Mutating a minibinder against an HD-GYP domain protein

The surface covered by the binder was a largely helical face of an HD-GYP domain-containing protein from Magnetospirillum moscoviense, with hydrophobic side chains at its centre and charged ones around the rim. The binder was a helical miniprotein of 92 residues. All structures and outcomes described here were computed, and none was tested by experiment.

Target sequence: MNGTGYPFGWTAERIDTETRILTMCDIFQALCQIRPYRGRLPVDDVVAIMQTMVTAGELDPSIFRVVLANRTELYKIAIREGMEAG

Starting binder sequence: MEKDDVKKIKEEFLKIFELLIEEAKKYGGGDPRIVEELSKAYKALKKADDDDDNFEEILLTFLKVLFRLMNNPEFREIFRKLRRRFRRRRFL

Structure prediction before any mutation:
Amino acid sequence: MNGTGYPFGWTAERIDTETRILTMCDIFQALCQIRPYRGRLPVDDVVAIMQTMVTAGELDPSIFRVVLANRTELYKIAIREGMEAG
Amino acid sequence: MEKDDVKKIKEEFLKIFELLIEEAKKYGGGDPRIVEELSKAYKALKKADDDDDNFEEILLTFLKVLFRLMNNPEFREIFRKLRRRFRRRRFL
Repeated sequence: MNGTGYPFGWTAERIDTETRILTMCDIFQALCQIRPYRGRLPVDDVVAIMQTMVTAGELDPSIFRVVLANRTELYKIAIREGMEAG
Repeated sequence: MEKDDVKKIKEEFLKIFELLIEEAKKYGGGDPRIVEELSKAYKALKKADDDDDNFEEILLTFLKVLFRLMNNPEFREIFRKLRRRFRRRRFL
């Protein structure tokens, strides 16, 4: 056992990268959810909020670049508008 | 150099899928589509050429699978459980 938790020989940096990906997904999904108080945010508002988090060092800029570039498609999946094939 | 970074990121995605598959199997009797979707994505990513040089394409494939599965309440619990483990280890 190498003391990092799993026997795969990975390091804390690998955990950080996975955490950054999972955090990005969680934030995007949460911002896409409809809220009774404020209604559903349009995708441009979702990514604008996420951009402020990237600037604040809370989200990974390289991961966010992919989300931003594909925001319309990912938004449709997240709000289930594209789930007809499901 | 850049290929080494993409390969490393690909391995991390594969690890996330392995952990999610592992958690999904522990729930036993759950929606079989969760394990099926995760396993399909895992095999596709693993089969991709190690010289596959597009980080964005790999990440996008991963994100599409995750967001599709997030519409399943059972998967959301699996995802939250995995994410909680990473958060409690104080990464953010």

At the start, the binder's fourth helix lay across target I21, C25, F28, I63, V66, L74 and I77. Its fifth helix covered target L22 and D26, and residues near its N-terminus reached target E18 and I21. Each mutant was made from the running best and compared with it.

For the F13K mutant, the predicted affinity improved. In the binder's first helix, F13 had rested on target I21, whereas the lysine lay against target I15. The binder shifted, bringing its F17 onto target E18 and I21 and its I16 into a backbone hydrogen bond with E18. The benefit may have come from this rearrangement, with one phenylalanine taking over from another on I21. F13K became the running best.

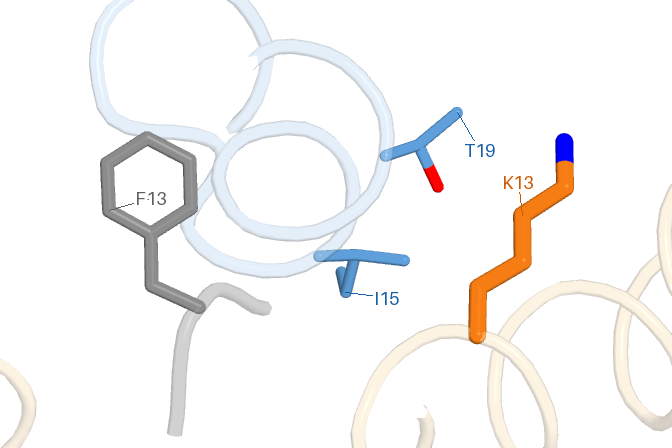
F13K near target I15 and T19, with the old binder laid onto the new pose, the old side chain gray, the new one orange and target residues blue. Here and below, any dashes link polar atoms that lie close in one sampled model; the text counts only contacts that most of the models share.

The F17Y mutant was dropped, as it was predicted to bind far worse. F17, in the second helix, had packed against target E18, I21 and L22. Tyrosine kept E18 and L22 but lost I21, and binder Y42 lost its hydrogen bond to E18. The added hydroxyl probably made the ring a poorer fit for this partly hydrophobic patch.

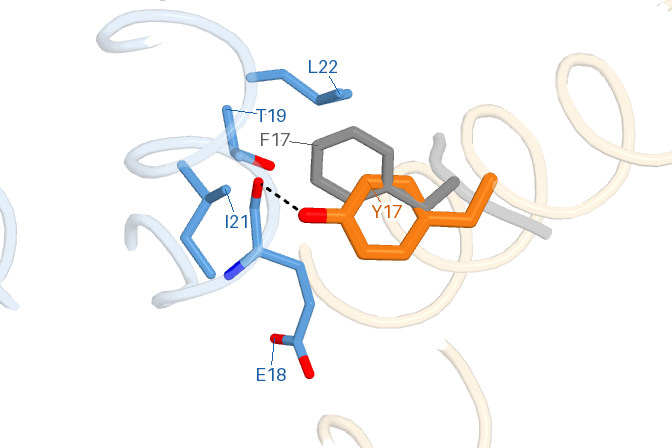
F17Y with target E18, T19, I21 and L22.

The effect of L60N on predicted binding was strongly negative. L60, in the fourth helix, had spanned target V66, N70 and L74. Asparagine formed a hydrogen bond to N70 but left both hydrophobic residues, and the binder moved. The new polar bond was apparently poor compensation for the lost nonpolar packing.

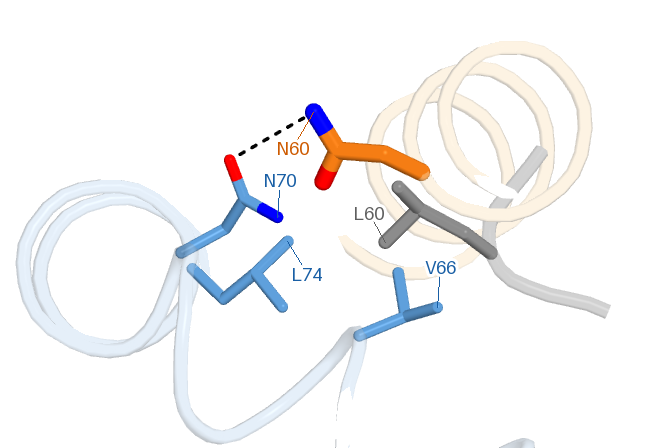
L60N with target V66, N70 and L74.

For the neighbouring L59W mutant, predicted affinity fell sharply. Tryptophan touched the same target residues as leucine had, I21, I63 and V66, but the pose changed and binder F17 came away from target E18 and I21. The large indole ring may have fitted only by displacing the binder.

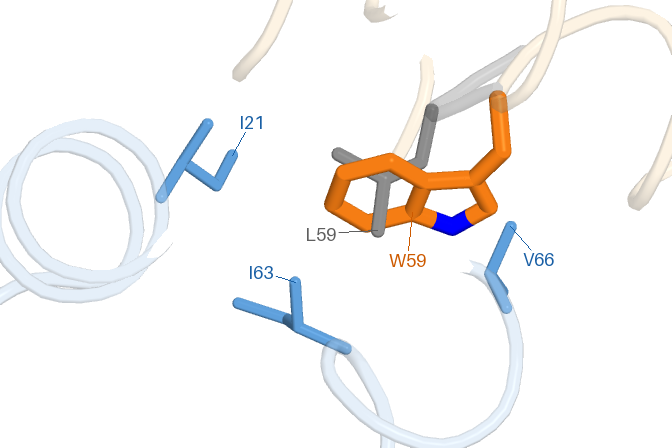
L59W with target I21, I63 and V66.

Compared with the running best, the binder carrying R83Y showed essentially no change in predicted affinity. R83, in the fifth helix, had packed on target L22 and D26 and formed a salt bridge with D26. Tyrosine retained the packing and replaced the bridge with a hydrogen bond to target T23. The exchange seemed about even, and arginine was kept.

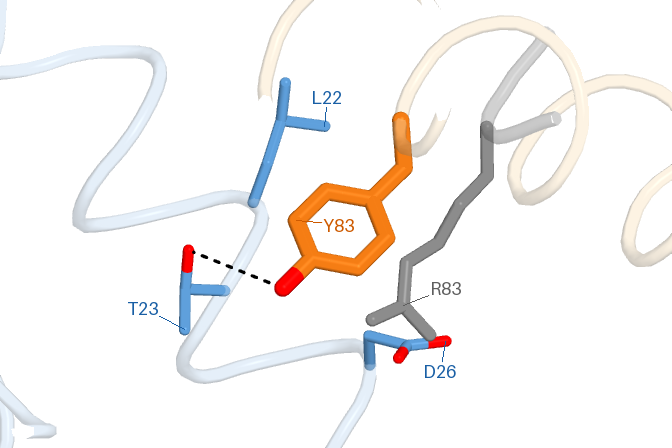
R83Y with target L22, T23 and D26.

For the F67Y mutant, the predicted affinity declined steeply. F67, in the fourth helix, had sat among target C25, F28, L74 and I77. Tyrosine lost I77, the binder shifted, and its Y42 separated from target E18. A hydroxyl adds length and needs a hydrogen-bonding partner, and this nonpolar pocket probably accommodated neither demand.

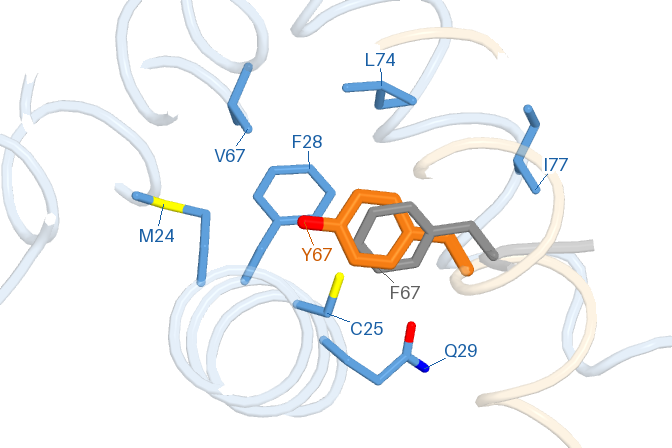
F67Y with target C25, F28, L74 and I77.

The L59I mutant was set aside as a weaker predicted binder. Isoleucine still touched target I63 and V66 but no longer reached I21, which also lost contact with binder F17. Isoleucine has the same volume as leucine but branches nearer the backbone. Together with L59W, this suggested that the site required a particular shape as well as hydrophobicity.

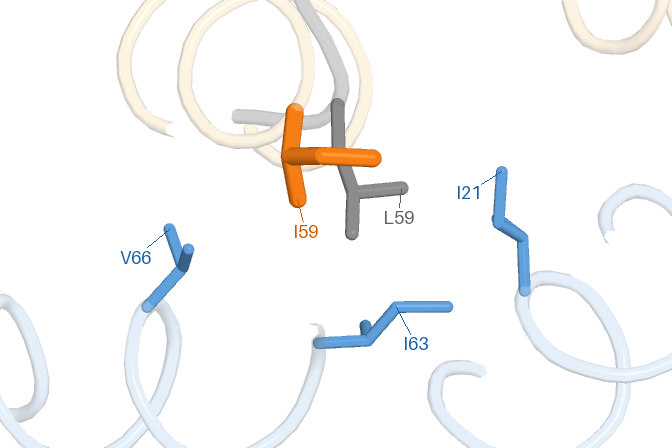
L59I with target I21, I63 and V66.

K10Y had a large negative effect on predicted binding. K10, in the first helix, had lain against target I15, while tyrosine found no lasting contact. In the altered pose, binder F17 left target E18 and I21, and binder E12 approached the like charge of E18. These indirect changes may have cost more than the contact with I15.

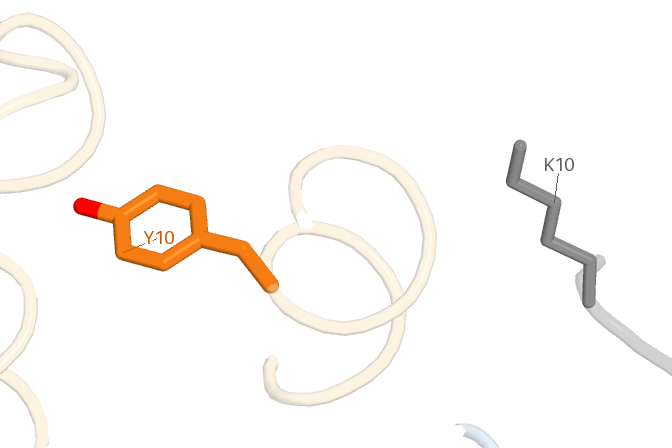
K10Y with the old binder laid onto the new pose and no target residue close enough to draw.

For the I16L mutant, predicted affinity fell relative to the running best. Leucine preserved the isoleucine's backbone hydrogen bond to target E18 and its packing on L22, and added packing on E18. The binder shifted, however, and its K46 lost a backbone hydrogen bond to target R14. The local contacts did not explain the decline.

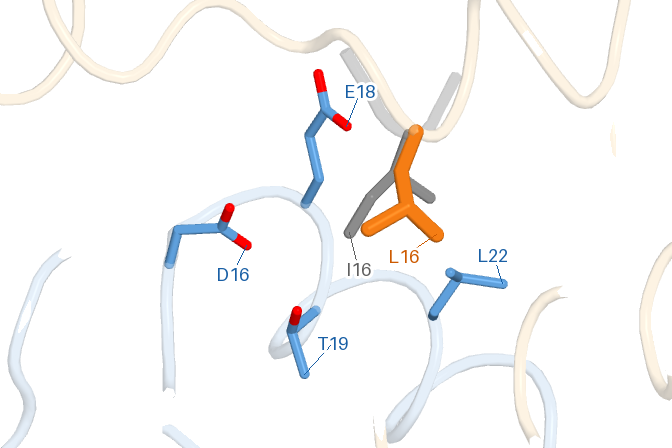
I16L near target E18 and L22, with the old binder laid onto the new pose.

The binder carrying N71I showed neither a gain nor a loss in predicted affinity. N71, in the fourth helix, had hydrogen bonded to the backbone of target I77 and R80. Isoleucine cannot make such side-chain bonds and only grazed target I77, R80 and E81 in a shifted pose. These peripheral bonds therefore appeared dispensable, although with nothing gained the asparagine stayed.

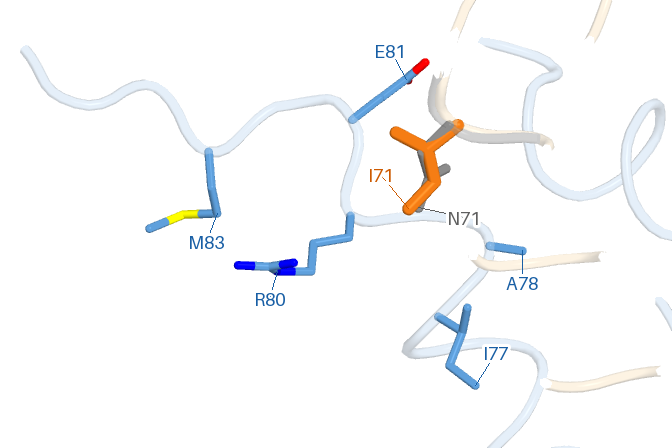
N71I with target I77, R80 and E81.

For the F67L mutant, the predicted affinity improved. Leucine kept the phenylalanine's contacts with target C25, F28 and L74, and exchanged I77 for Q29. Taken with F67Y, this suggested that the pocket preferred a compact nonpolar side chain to an aromatic ring. The gain came despite the loss of the backbone hydrogen bonds from binder I16 to target E18 and binder K46 to target R14. The mutation was carried forward, making F13K/F67L the running best.

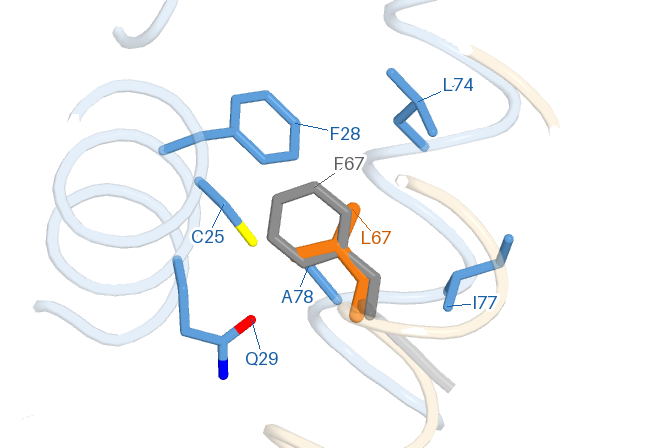
F67L with target C25, F28, Q29, L74 and I77.

The F55A mutant was predicted to bind worse and was discarded. Neither residue at this fourth-helix position made a persistent contact with the target. The binder nevertheless moved, and its F17 lost target E18, I21 and L22. The phenylalanine may have supported the binder's own fold, and so positioned the residues that did touch the target.

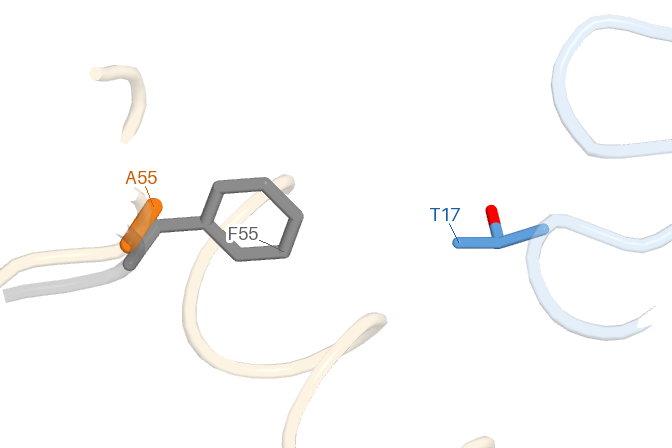
F55A with target T17.

The effect of K64I on predicted binding was negative. K64, in the fourth helix, had packed against target E73 and I77 and formed a salt bridge with E73. Isoleucine kept only I77, and binder R68 lost its own contact with that residue. Lysine probably suited the site because its hydrocarbon stem could cover I77 while its charged tip reached the glutamate.

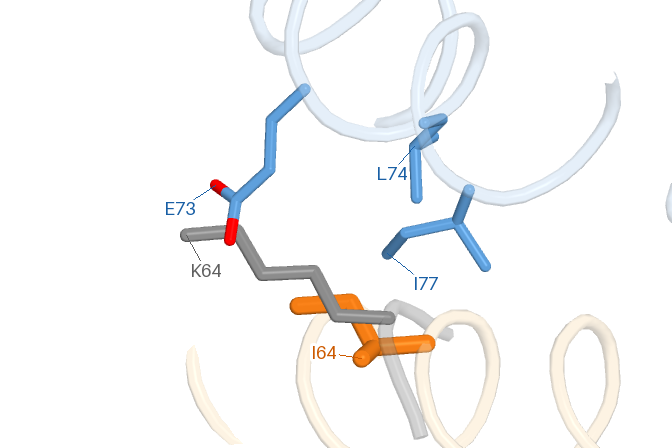
K64I with target E73, L74 and I77.

For the R80A mutant, predicted affinity fell far below that of the running best. Binder R80, in the fifth helix, had formed a salt bridge with target D26, and alanine made no lasting contact. The pose changed, with binder F17 again leaving target E18, I21 and L22. Unlike the bridge from binder R83, this one seemed to anchor the pose, although alanine, unlike tyrosine, offered nothing in exchange.

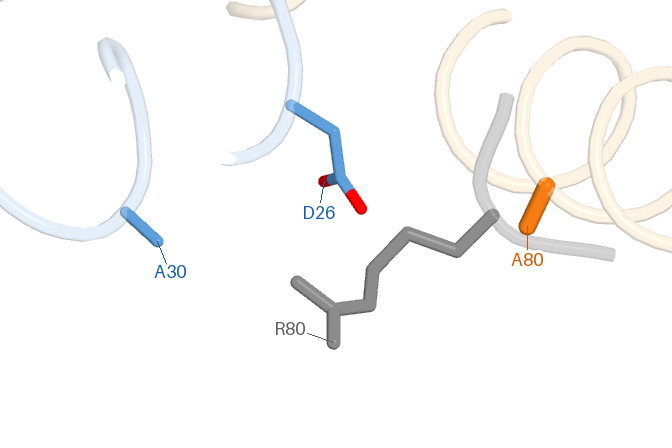
Binder mutation R80A with target D26 and A30.

Against the running best, the binder carrying M70I showed a loss of predicted affinity. M70, in the fourth helix, had lain on target C25 and Q29. Isoleucine kept both and added D26, but the binder shifted and its F17 lost its packing on the target. A stiff, branched side chain may have fitted less easily than flexible methionine.

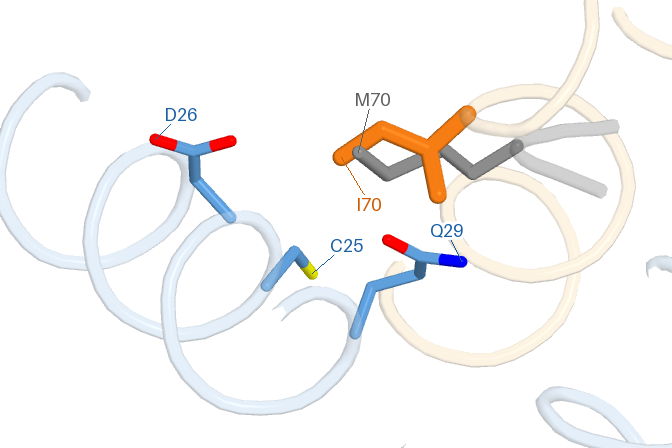
M70I with target C25, D26 and Q29.

For the L63M mutant, the predicted affinity declined. L63, in the fourth helix, had only brushed target I21, C25, V67 and L74. Methionine packed more firmly, on target M24, C25 and V67, and the pose changed. The contacts gave no clear reason for the loss, but closer packing here did not make a better design.

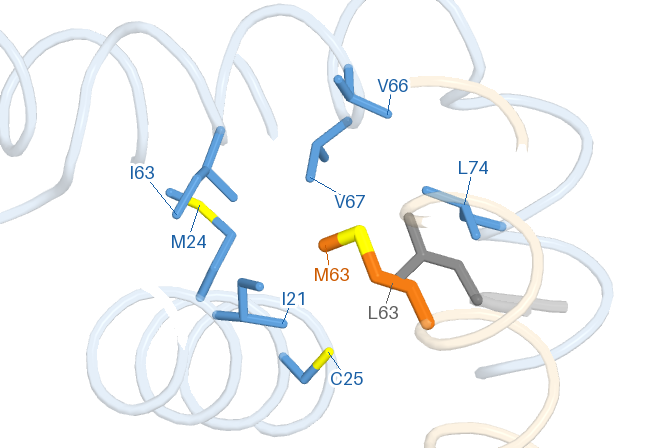
L63M with target I21, M24, C25, V67 and L74.

The L45I mutant was rejected, with weaker binding predicted. L45, in the third helix, had lightly touched target I21, and isoleucine lost that contact. As the binder moved, its F17 left target E18, I21 and L22, and its E12 came close to the like-charged E18. Branching near the backbone may have disturbed the packing between the binder's helices.

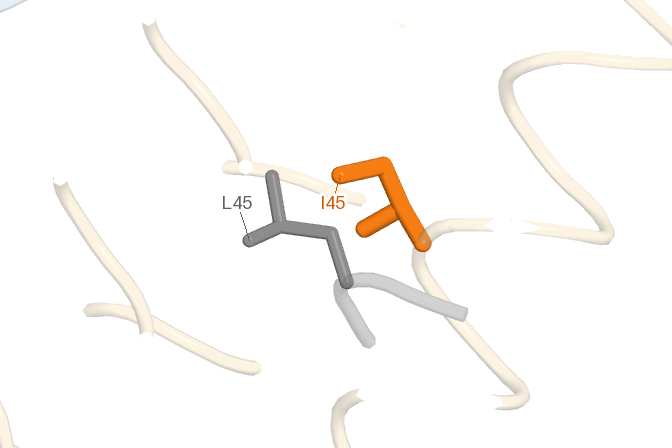
L45I with the old binder laid onto the new pose and no target residue close enough to draw.

The best design overall was F13K/F67L. It was predicted to bind far better than the starting binder, and its interface was modelled with confidence.

Final binder sequence: MEKDDVKKIKEEKLKIFELLIEEAKKYGGGDPRIVEELSKAYKALKKADDDDDNFEEILLTFLKVLLRLMNNPEFREIFRKLRRRFRRRRFL

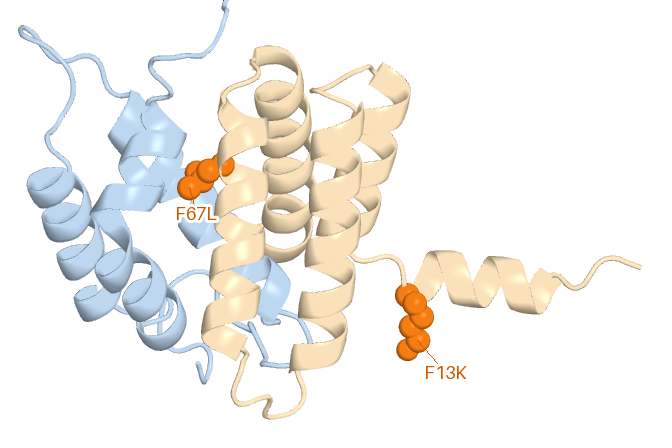
The final complex, with the target pale blue, the binder pale orange and the side chains changed by F13K/F67L shown as orange spheres.

The predictions favored a hydrophobic centre of closely matched shape. On the binder, this meant leucine at 59 against target I21, I63 and V66, leucine at 60 against target V66 and L74, and leucine at 67 in the pocket formed by target C25, F28 and L74. Binder F17 covered target E18, I21 and L22, and many of the weaker mutants lost some or all of that packing. Lysine was preferred to phenylalanine at binder position 13, and the original I16, L45, F55, L63 and M70 each did better than the replacement tried.

At the rim, the predictions favored long, positively charged side chains, with binder K64 facing target E73, binder R80 facing target D26, and K10 retained in the first helix. Binder positions 71 and 83 were more tolerant. The changes to avoid were polar groups in the hydrophobic patches, extra bulk at binder position 59, removal of the salt bridges from binder K64 and R80, and substitutions, even conservative ones, that moved binder F17 off the target.